# Reading an antibody's interface with actinorhodin polyketide synthase

The starting design is an antibody Fv whose loops rest against a largely helical face of its target, a sequence from actinorhodin polyketide synthase of Actinomycetes.

Target: MRLDELIAILRRCAGADEDVVLDDTIVDTDFESLGYDSIALLEVTSDIERSQHIELGDDAIKVTTTPREVLALVAERGA

Starting design: VH: QVQLQQSGAELMNPGASVKISCKSTGYSFTDSEFEWVKQRPGHGLEWMGEIFVSNGITNHNEKFKGKAIFTADASSNTAYMELSSLTSEDSAVYYCARDSEETRILMAYWGQGTLVTVSA VL: DVLMTQTPLSLPVSLGDQASISCRSSQTGNELLLLLKLEWYLQKPGQSPKLLIYKASKRASGVPDRVSGSGSGTDFTLKISRVEAEDLGVYYCFQFVKLPGTFGGGTKLEIK

A model of the two together, with the target as the first chain:
Amino acid sequence: MRLDELIAILRRCAGADEDVVLDDTIVDTDFESLGYDSIALLEVTSDIERSQHIELGDDAIKVTTTPREVLALVAERGA
Amino acid sequence: QVQLQQSGAELMNPGASVKISCKSTGYSFTDSEFEWVKQRPGHGLEWMGEIFVSNGITNHNEKFKGKAIFTADASSNTAYMELSSLTSEDSAVYYCARDSEETRILMAYWGQGTLVTVSA
Amino acid sequence: DVLMTQTPLSLPVSLGDQASISCRSSQTGNELLLLLKLEWYLQKPGQSPKLLIYKASKRASGVPDRVSGSGSGTDFTLKISRVEAEDLGVYYCFQFVKLPGTFGGGTKLEIK
């Protein structure tokens, strides 16, 4: 999974009222700082699992997780 | 104004293959995902599987693995489903559907359906 | 596979009545994700299905306020406060929490 694919998922799950700039600079910013709560991350996780044909589980991505860590996790699970 | 236009009705012999097209207009094809749904006469709806156009990844309902193949062609803005080894059980209306651009809505827009009839 | 059980199978009404359609998921656990991935569709005779409700309770564009969705746990309800002729057809619930996505068996809303 590329960062631009993850950013596309994040934009779709951010909601209408979220005014967060999602570009390449976010790679090391945790999801809580980007405005994502645990419910939004359930949706993000589900969308990653479908779009990448992998299993992550509900606990894999937390509000303290970063996009870089997600990309690494998906790479590990997609082998 | 997303619109999905499916290919026309097909009358097929048993054992043949058929390829159904689903042309998308209205906004970017490459960021979309397409769902395929089967409806036999007098029956409900059955999700067959999906394709993510950006990376070509597919997910199948296990029932249709080996029966259906999903592809997409970004140059023509068209998603495809190929059904193989046709039997009377494959006689149905087949729908394509795609996601919305605003939120993750799986089947926000639907094609008009393609009737496939497999003769006895 | 997750089984979606709809009741009733047929719901005869008069125009202006309230209608209530139930959808129950066989899934146990993960109920927050089910709220995010539960949808309702209407199919009129000879037409394609049309999205009505997503995320269990959010109305799709162009869906009138008289159509509402609710639910918690594994039990979900679609309500129509005053049935109009355009509401008639077969209603399906749909989940895609885990693959495969599955539809309910359908509920036919029809005139008495």

Numbering runs sequentially along each chain. Antibody residues are labelled heavy or light; all others belong to the target.

Heavy Glu33, heavy Glu35 and heavy Glu50 form salt bridges with Arg50, while heavy Phe52 and light Phe96 pack against it. Heavy CDR2 follows the target from Arg50 to His53, and light CDR1 leucines cover Ile39 and Leu42. Heavy Arg104 and light Lys37 pair with Asp47, and light Lys55 with Glu43.

Every structure and effect here comes from computation rather than measurement. Each variant is compared with the parent sequence, the best design so far, and its mutations are kept only if it improves on that parent.

## Variant 1

Would heavy p.Ser54Gln + heavy p.Asn55Val bind less well than the parent sequence?

Prediction: Yes, less well. Heavy Ser54 only grazes Glu5, but heavy Asn55 hydrogen-bonds to the Ser51 backbone, which valine's side chain cannot do. That loss may matter, although the variant's placement is uncertain.

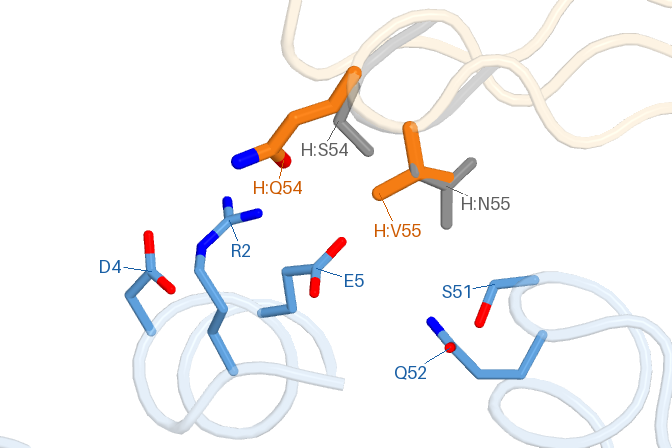
Heavy p.Ser54Gln + heavy p.Asn55Val overlaid on the parent's pose near Glu5 and Ser51, with old side chains gray, new ones orange and target residues blue. Each close-up shows one of several predicted models, with close polar atoms joined by dashes; some don't hold up in repeat predictions, and the text doesn't count them.

## Variant 2

Say we engineer in light p.Leu33Trp + light p.Phe96Glu. Gain, loss, or no real change in binding?

Prediction: Loss. Light Leu33 lies against Leu42 and Ser46, and light Phe96 against Arg50. No reliable pose emerges, so crowding by tryptophan and lost aromatic packing are only possibilities.

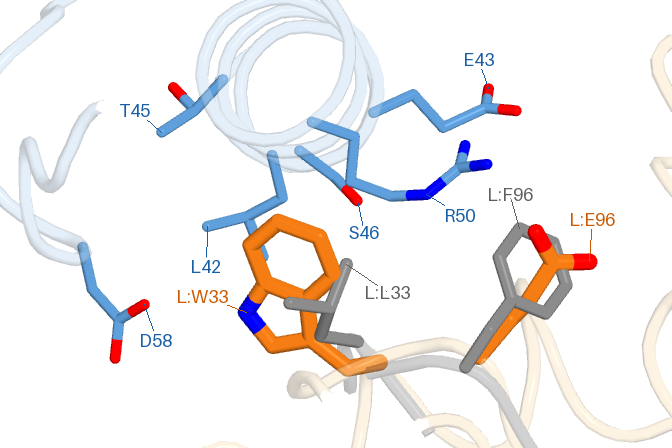
Light p.Leu33Trp + light p.Phe96Glu near Leu42, Ser46 and Arg50.

## Variant 3

What does heavy p.Glu33Thr + heavy p.Ile57Lys do to the strength of the complex?

Prediction: Weakens it. Heavy Thr33 hardly reaches Arg50, where glutamate forms a salt bridge. Heavy Lys57 gains a hydrogen bond to the Gln52 backbone but loses isoleucine's packing against Ser51. Removing an Arg50 partner with little in return may be the cost.

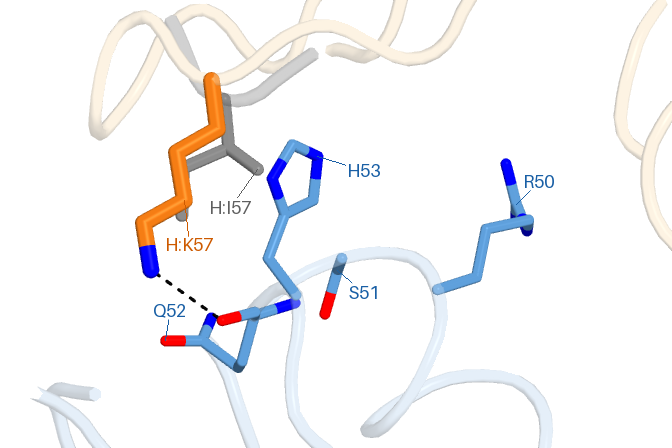
Heavy p.Ile57Lys beside Ser51, Gln52 and His53.

## Variant 4

What's the effect of light p.Leu36Ile + light p.Phe96His on binding?

Prediction: Negative. Light Ile36 keeps leucine's contacts with Ile39 and Glu43, whereas light His96 loses steady contact with Arg50. That makes the missing phenylalanine the likelier cause.

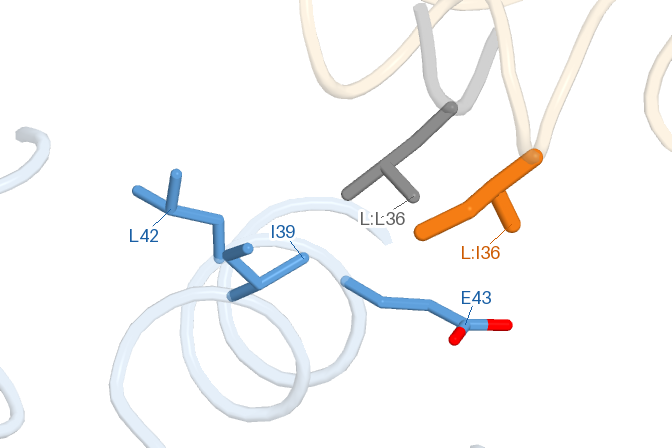
Light p.Leu36Ile beside Ile39, Leu42 and Glu43.

## Variant 5

If we swap in heavy p.Asn55Asp + light p.Val97Thr, does the antibody hold on any differently?

Prediction: Yes, its hold weakens. Aspartate lacks the amide donor that heavy Asn55 can offer the Ser51 backbone, while light Val97 merely brushes Ser46. The lost donor is a plausible cause, but there is no dependable pose to check.

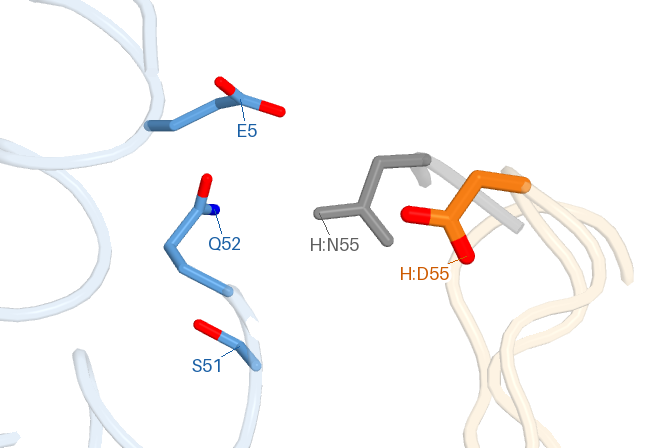
Heavy p.Asn55Asp near Glu5, Ser51 and Gln52.

## Variant 6

Would heavy p.Ile57Gln + light p.Leu36Asn bind less well than the parent sequence?

Prediction: Yes, less well. Heavy Ile57 rests along Ser51 to His53, and light Leu36 against Ile39 and Glu43. The new contacts are unresolved, though polar asparagine may be a poor partner for hydrophobic Ile39.

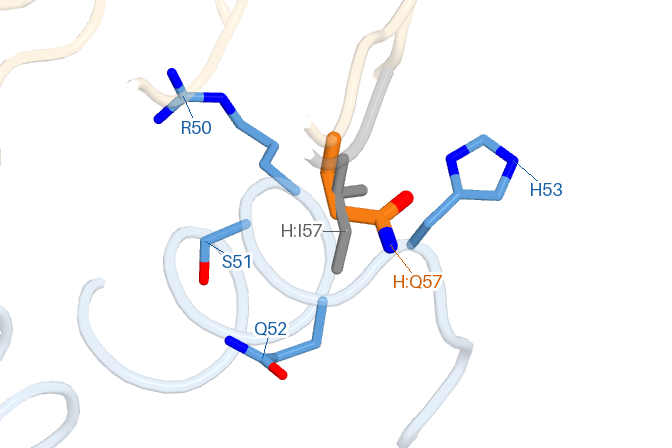
Heavy p.Ile57Gln beside Ser51, Gln52 and His53.

## Variant 7

Say we introduce heavy p.Phe52Leu + light p.Phe96Tyr. Gain, loss, or no real change?

Prediction: A large loss. Both phenylalanines contact Arg50 in the parent. Removing one ring and adding a hydroxyl to the other may disturb that packing, though the variant cannot be placed with confidence.

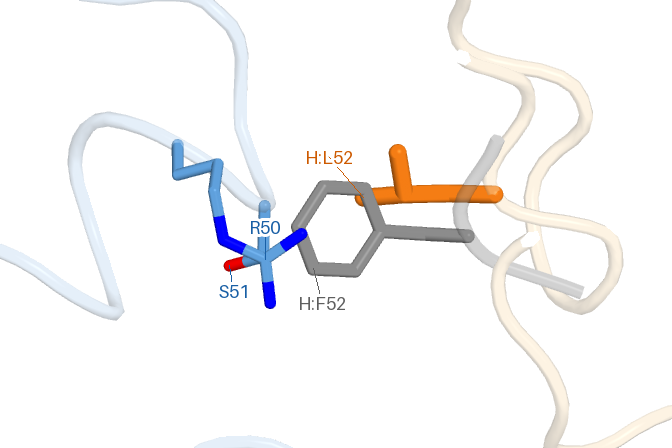
Heavy p.Phe52Leu beside Arg50 and Ser51.

## Variant 8

What does heavy p.Phe52Tyr + heavy p.Asn55Thr do to the strength of the complex?

Prediction: Weakens it. Heavy Tyr52 keeps the ring's packing and adds a hydrogen bond to Arg50. Heavy Thr55, however, gives up the Ser51 backbone bond and only skims Glu5, again suggesting that asparagine suits this position.

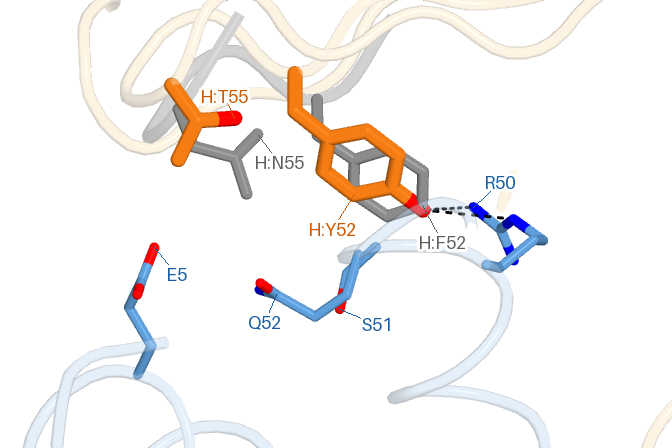
Heavy p.Phe52Tyr + heavy p.Asn55Thr near Glu5, Arg50 and Ser51.

## Variant 9

Briefly, what's the effect of heavy p.Asp31Tyr + heavy p.Glu33Phe on binding?

Prediction: Strongly positive. Heavy Asp31 has no steady contact, whereas tyrosine packs along Asp4, Glu5 and Ala8, hydrogen-bonds to Asp4, and bonds to Arg12 through its own backbone. Heavy Phe33 trades a salt bridge for packing against Arg50 and Ser51. Nearby, heavy Ser54 gains hydrogen bonds to Arg2 and Glu5.

The broader footprint seems to outweigh heavy Phe52 leaving Arg50 and light Asn30 losing its bond to Asp58. Both mutations enter the parent sequence.

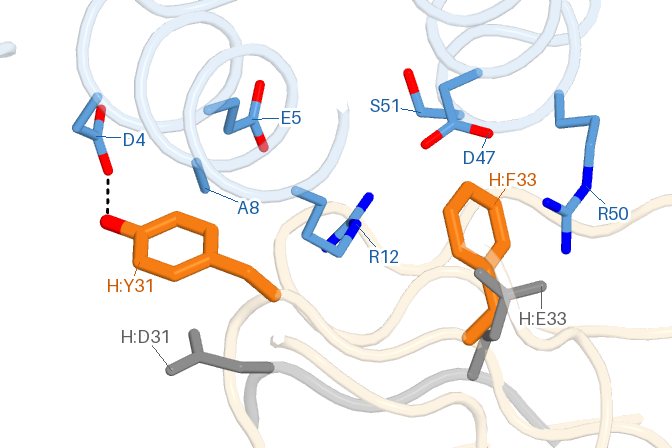
Heavy p.Asp31Tyr + heavy p.Glu33Phe with Asp4, Glu5, Ala8, Arg12 and Arg50.

## Variant 10

If we swap in heavy p.Ile57Asn + light p.Lys37Leu, does the antibody hold on any differently?

Prediction: Yes, it holds on better. Heavy Asn57 stays against His53 and exchanges Gln52 packing for a hydrogen bond to the Ser51 backbone. Light Leu37, just grazing Ser46, gives up the Asp47 salt bridge but removes a positive charge near Arg50.

Elsewhere, heavy Asp99 gains a salt bridge to Arg12, and the backbones of heavy Thr58 and heavy Arg104 bond to His53 and Arg12, respectively. New bonds and reduced repulsion may both contribute. These mutations also join the parent sequence.

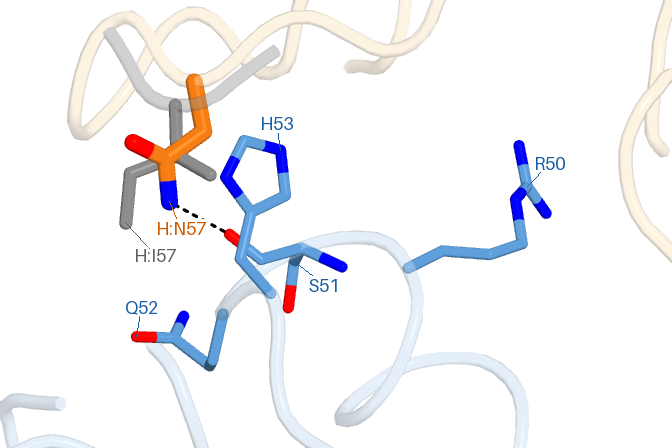
Heavy p.Ile57Asn beside Ser51, Gln52 and His53.

## Variant 11

Would heavy p.Asp99Ala + light p.Leu33Gln bind less well than the parent sequence?

Prediction: Yes, far less well. Heavy Ala99 cannot keep the Arg12 salt bridge, and light Gln33 contacts Glu43 instead of Leu42 and Ser46. The antibody also sits differently, suggesting that one or both original residues help position it.

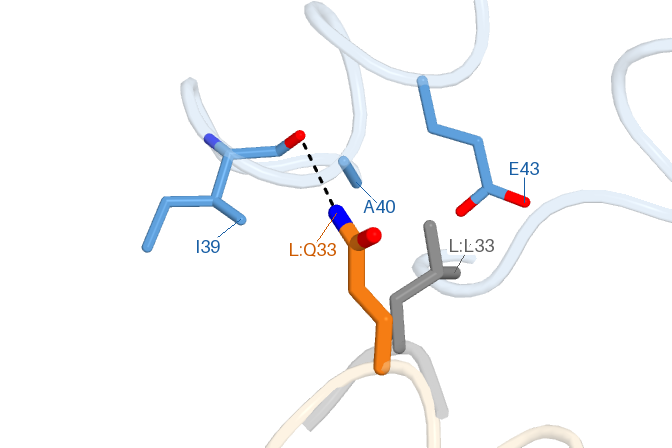
Light p.Leu33Gln near Ile39, Ala40 and Glu43, with the parent overlaid on the new pose.

## Variant 12

Say we engineer in heavy p.Tyr31Phe + heavy p.Asn57Lys. Gain, loss, or no real change?

Prediction: Loss. Heavy Phe31 preserves the ring's packing but lacks the hydroxyl for bonding to Asp4. Heavy Lys57 bonds to the backbone of Gln52 instead of Ser51 and leaves His53. Either change could be responsible.

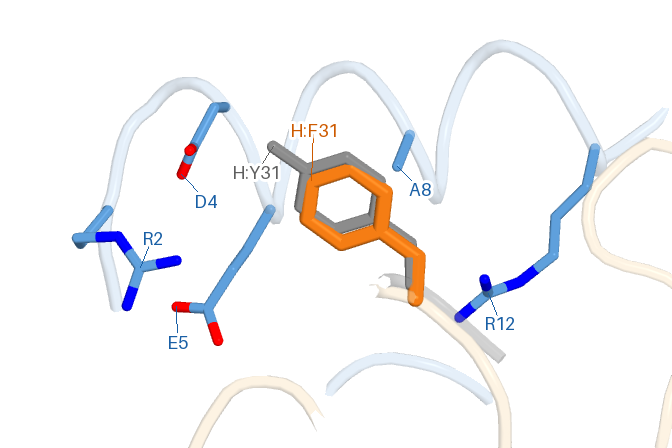
Heavy p.Tyr31Phe beside Asp4, Glu5, Ala8 and Arg12.

## Variant 13

What does heavy p.Tyr31Asp + heavy p.Arg104Pro do to the strength of the complex?

Prediction: Weakens it greatly. Heavy Asp31 replaces tyrosine's contacts with a negative charge near Asp4. Heavy Pro104 settles against Cys13 and Ala14, losing the Asp47 salt bridge and, with no backbone NH, the bond to Arg12. Both mutations plausibly hurt.

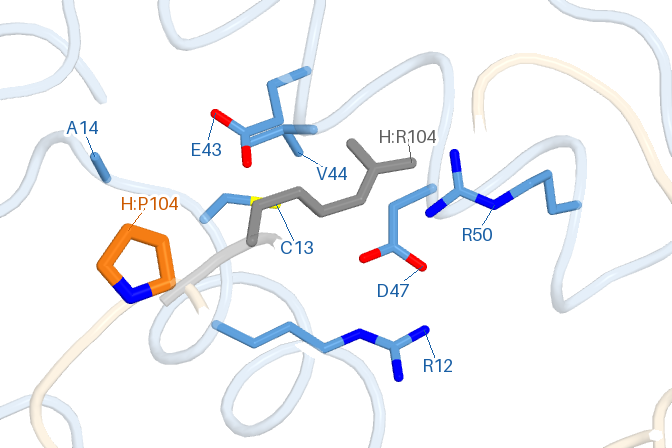
Heavy p.Arg104Pro with Arg12, Cys13, Ala14 and Asp47.

## Variant 14

What's the effect of heavy p.Arg104Pro + light p.Leu33Tyr on binding?

Prediction: Negative. Heavy Pro104 still touches Glu43 but again loses Arg12 and Asp47. Light Tyr33 keeps Leu42, leaves Ser46 and hydrogen-bonds to Asp58, which apparently does not compensate.

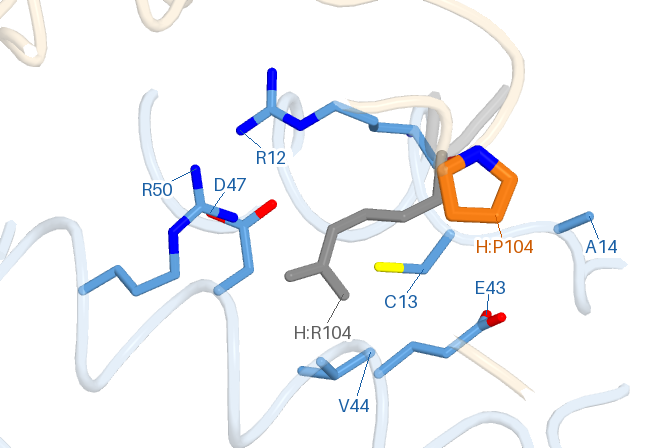
Heavy p.Arg104Pro with Arg12, Glu43 and Asp47.

## Variant 15

If we swap in light p.Glu31Leu + light p.Val97Ser, does the antibody hold on any differently?

Prediction: Not really; about the same as before. Neither position steadily contacts the target, before or after, which probably explains the tolerance. Light Leu36 picks up Leu42 without evident benefit, and the parent sequence stays.

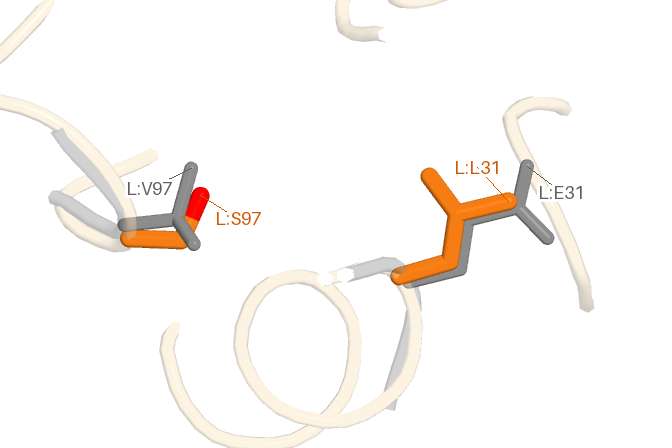
Light p.Glu31Leu + light p.Val97Ser, with no target residue near enough to draw.

## Variant 16

Would heavy p.Tyr31Gln + heavy p.Thr58Asn bind less well than the parent sequence?

Prediction: Yes, far less well. Heavy Gln31 only brushes Asp4 and Ala8, and heavy Asn58 loses the backbone bond to His53. The salt bridge from heavy Asp99 to Arg12 also disappears, so the disturbance seems to spread beyond the mutated sites.

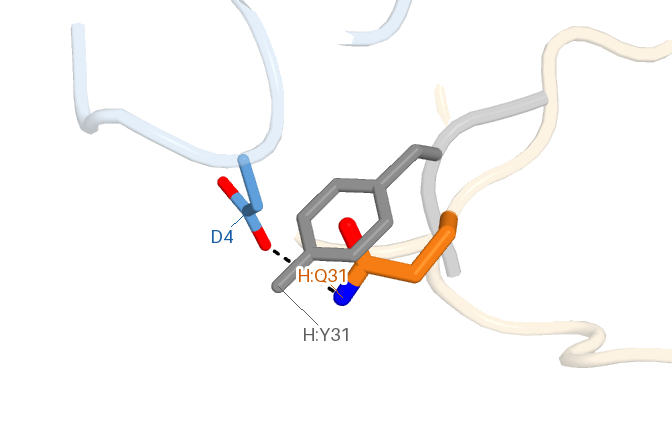
Heavy p.Tyr31Gln near Asp4, with the parent overlaid on the new pose.

## Variant 17

Say we introduce heavy p.Asp99Gly + light p.Phe96Tyr. Gain, loss, or no real change?

Prediction: A large loss. Glycine removes the charge that pairs with Arg12, and tyrosine alters a ring that rests against Arg50. Without a trustworthy pose, the contacts cannot tell us which matters more.

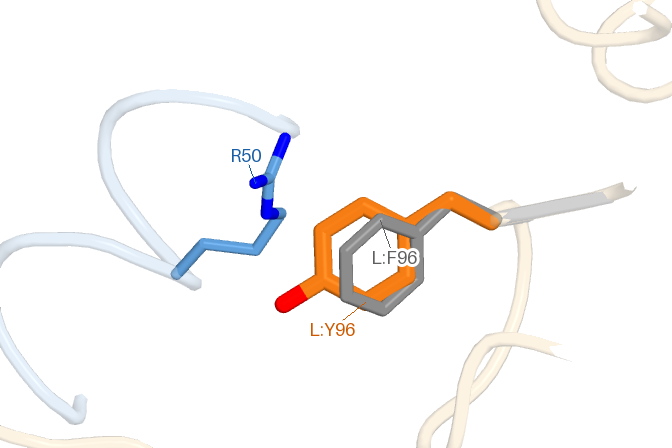
Light p.Phe96Tyr near Arg50, overlaid on the parent's pose.

## Variant 18

What does heavy p.Tyr31Asp + heavy p.Leu106Val do to the strength of the complex?

Prediction: Weakens it greatly. Heavy Asp31 keeps some packing and finds a salt bridge with Arg2, but sits near the like charges of Asp4 and Glu5. Heavy position 106 scarcely meets Arg50 either way, so replacing tyrosine is the likelier cause.

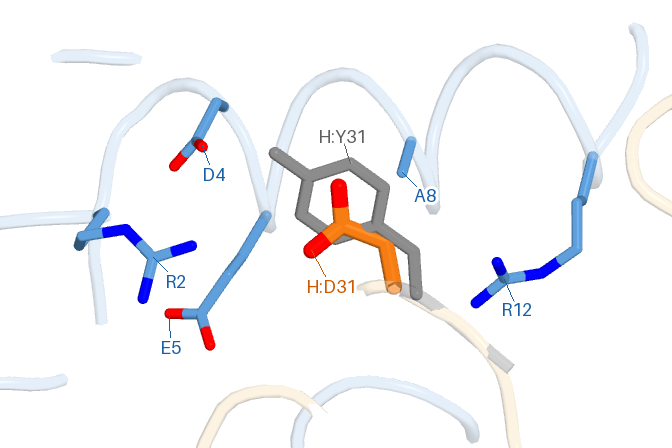
Heavy p.Tyr31Asp among Arg2, Asp4, Glu5, Ala8 and Arg12.

## What this target wants

The best design is variant 10, carrying heavy p.Asp31Tyr + heavy p.Glu33Phe + heavy p.Ile57Asn + light p.Lys37Leu. Its interface is modelled with confidence, and it is predicted to bind far better than the start.

Final design: VH: QVQLQQSGAELMNPGASVKISCKSTGYSFTYSFFEWVKQRPGHGLEWMGEIFVSNGNTNHNEKFKGKAIFTADASSNTAYMELSSLTSEDSAVYYCARDSEETRILMAYWGQGTLVTVSA VL: DVLMTQTPLSLPVSLGDQASISCRSSQTGNELLLLLLLEWYLQKPGQSPKLLIYKASKRASGVPDRVSGSGSGTDFTLKISRVEAEDLGVYYCFQFVKLPGTFGGGTKLEIK

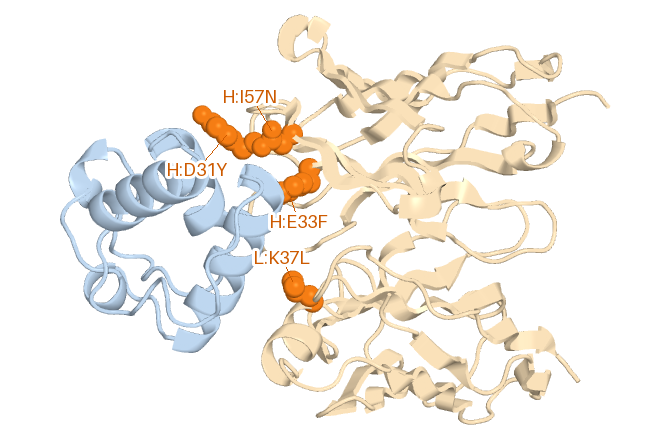
The whole final complex, with the target pale blue, the antibody pale orange and side chains that differ from the start as orange spheres.

Because mutations come in pairs, preferences at single positions remain inferences. The predictions favor tyrosine at heavy 31, offering a ring to the helix at Asp4 to Ala8 and a hydroxyl to Asp4. Around Arg50, they favor mixing acids (heavy Glu35 and heavy Glu50) with aromatic rings (heavy Phe33 and light Phe96).

They also favor asparagines at heavy 55 and heavy 57 for the Ser51 backbone, aspartate at heavy 99 for Arg12, arginine at heavy 104 for Asp47, and light CDR1 leucines over Ile39 and Leu42.

The same predictions argue against an acid or glutamine at heavy 31, lysine at heavy 57, proline at heavy 104, removing the charge at heavy 99, and replacing heavy Asn55 or light Phe96.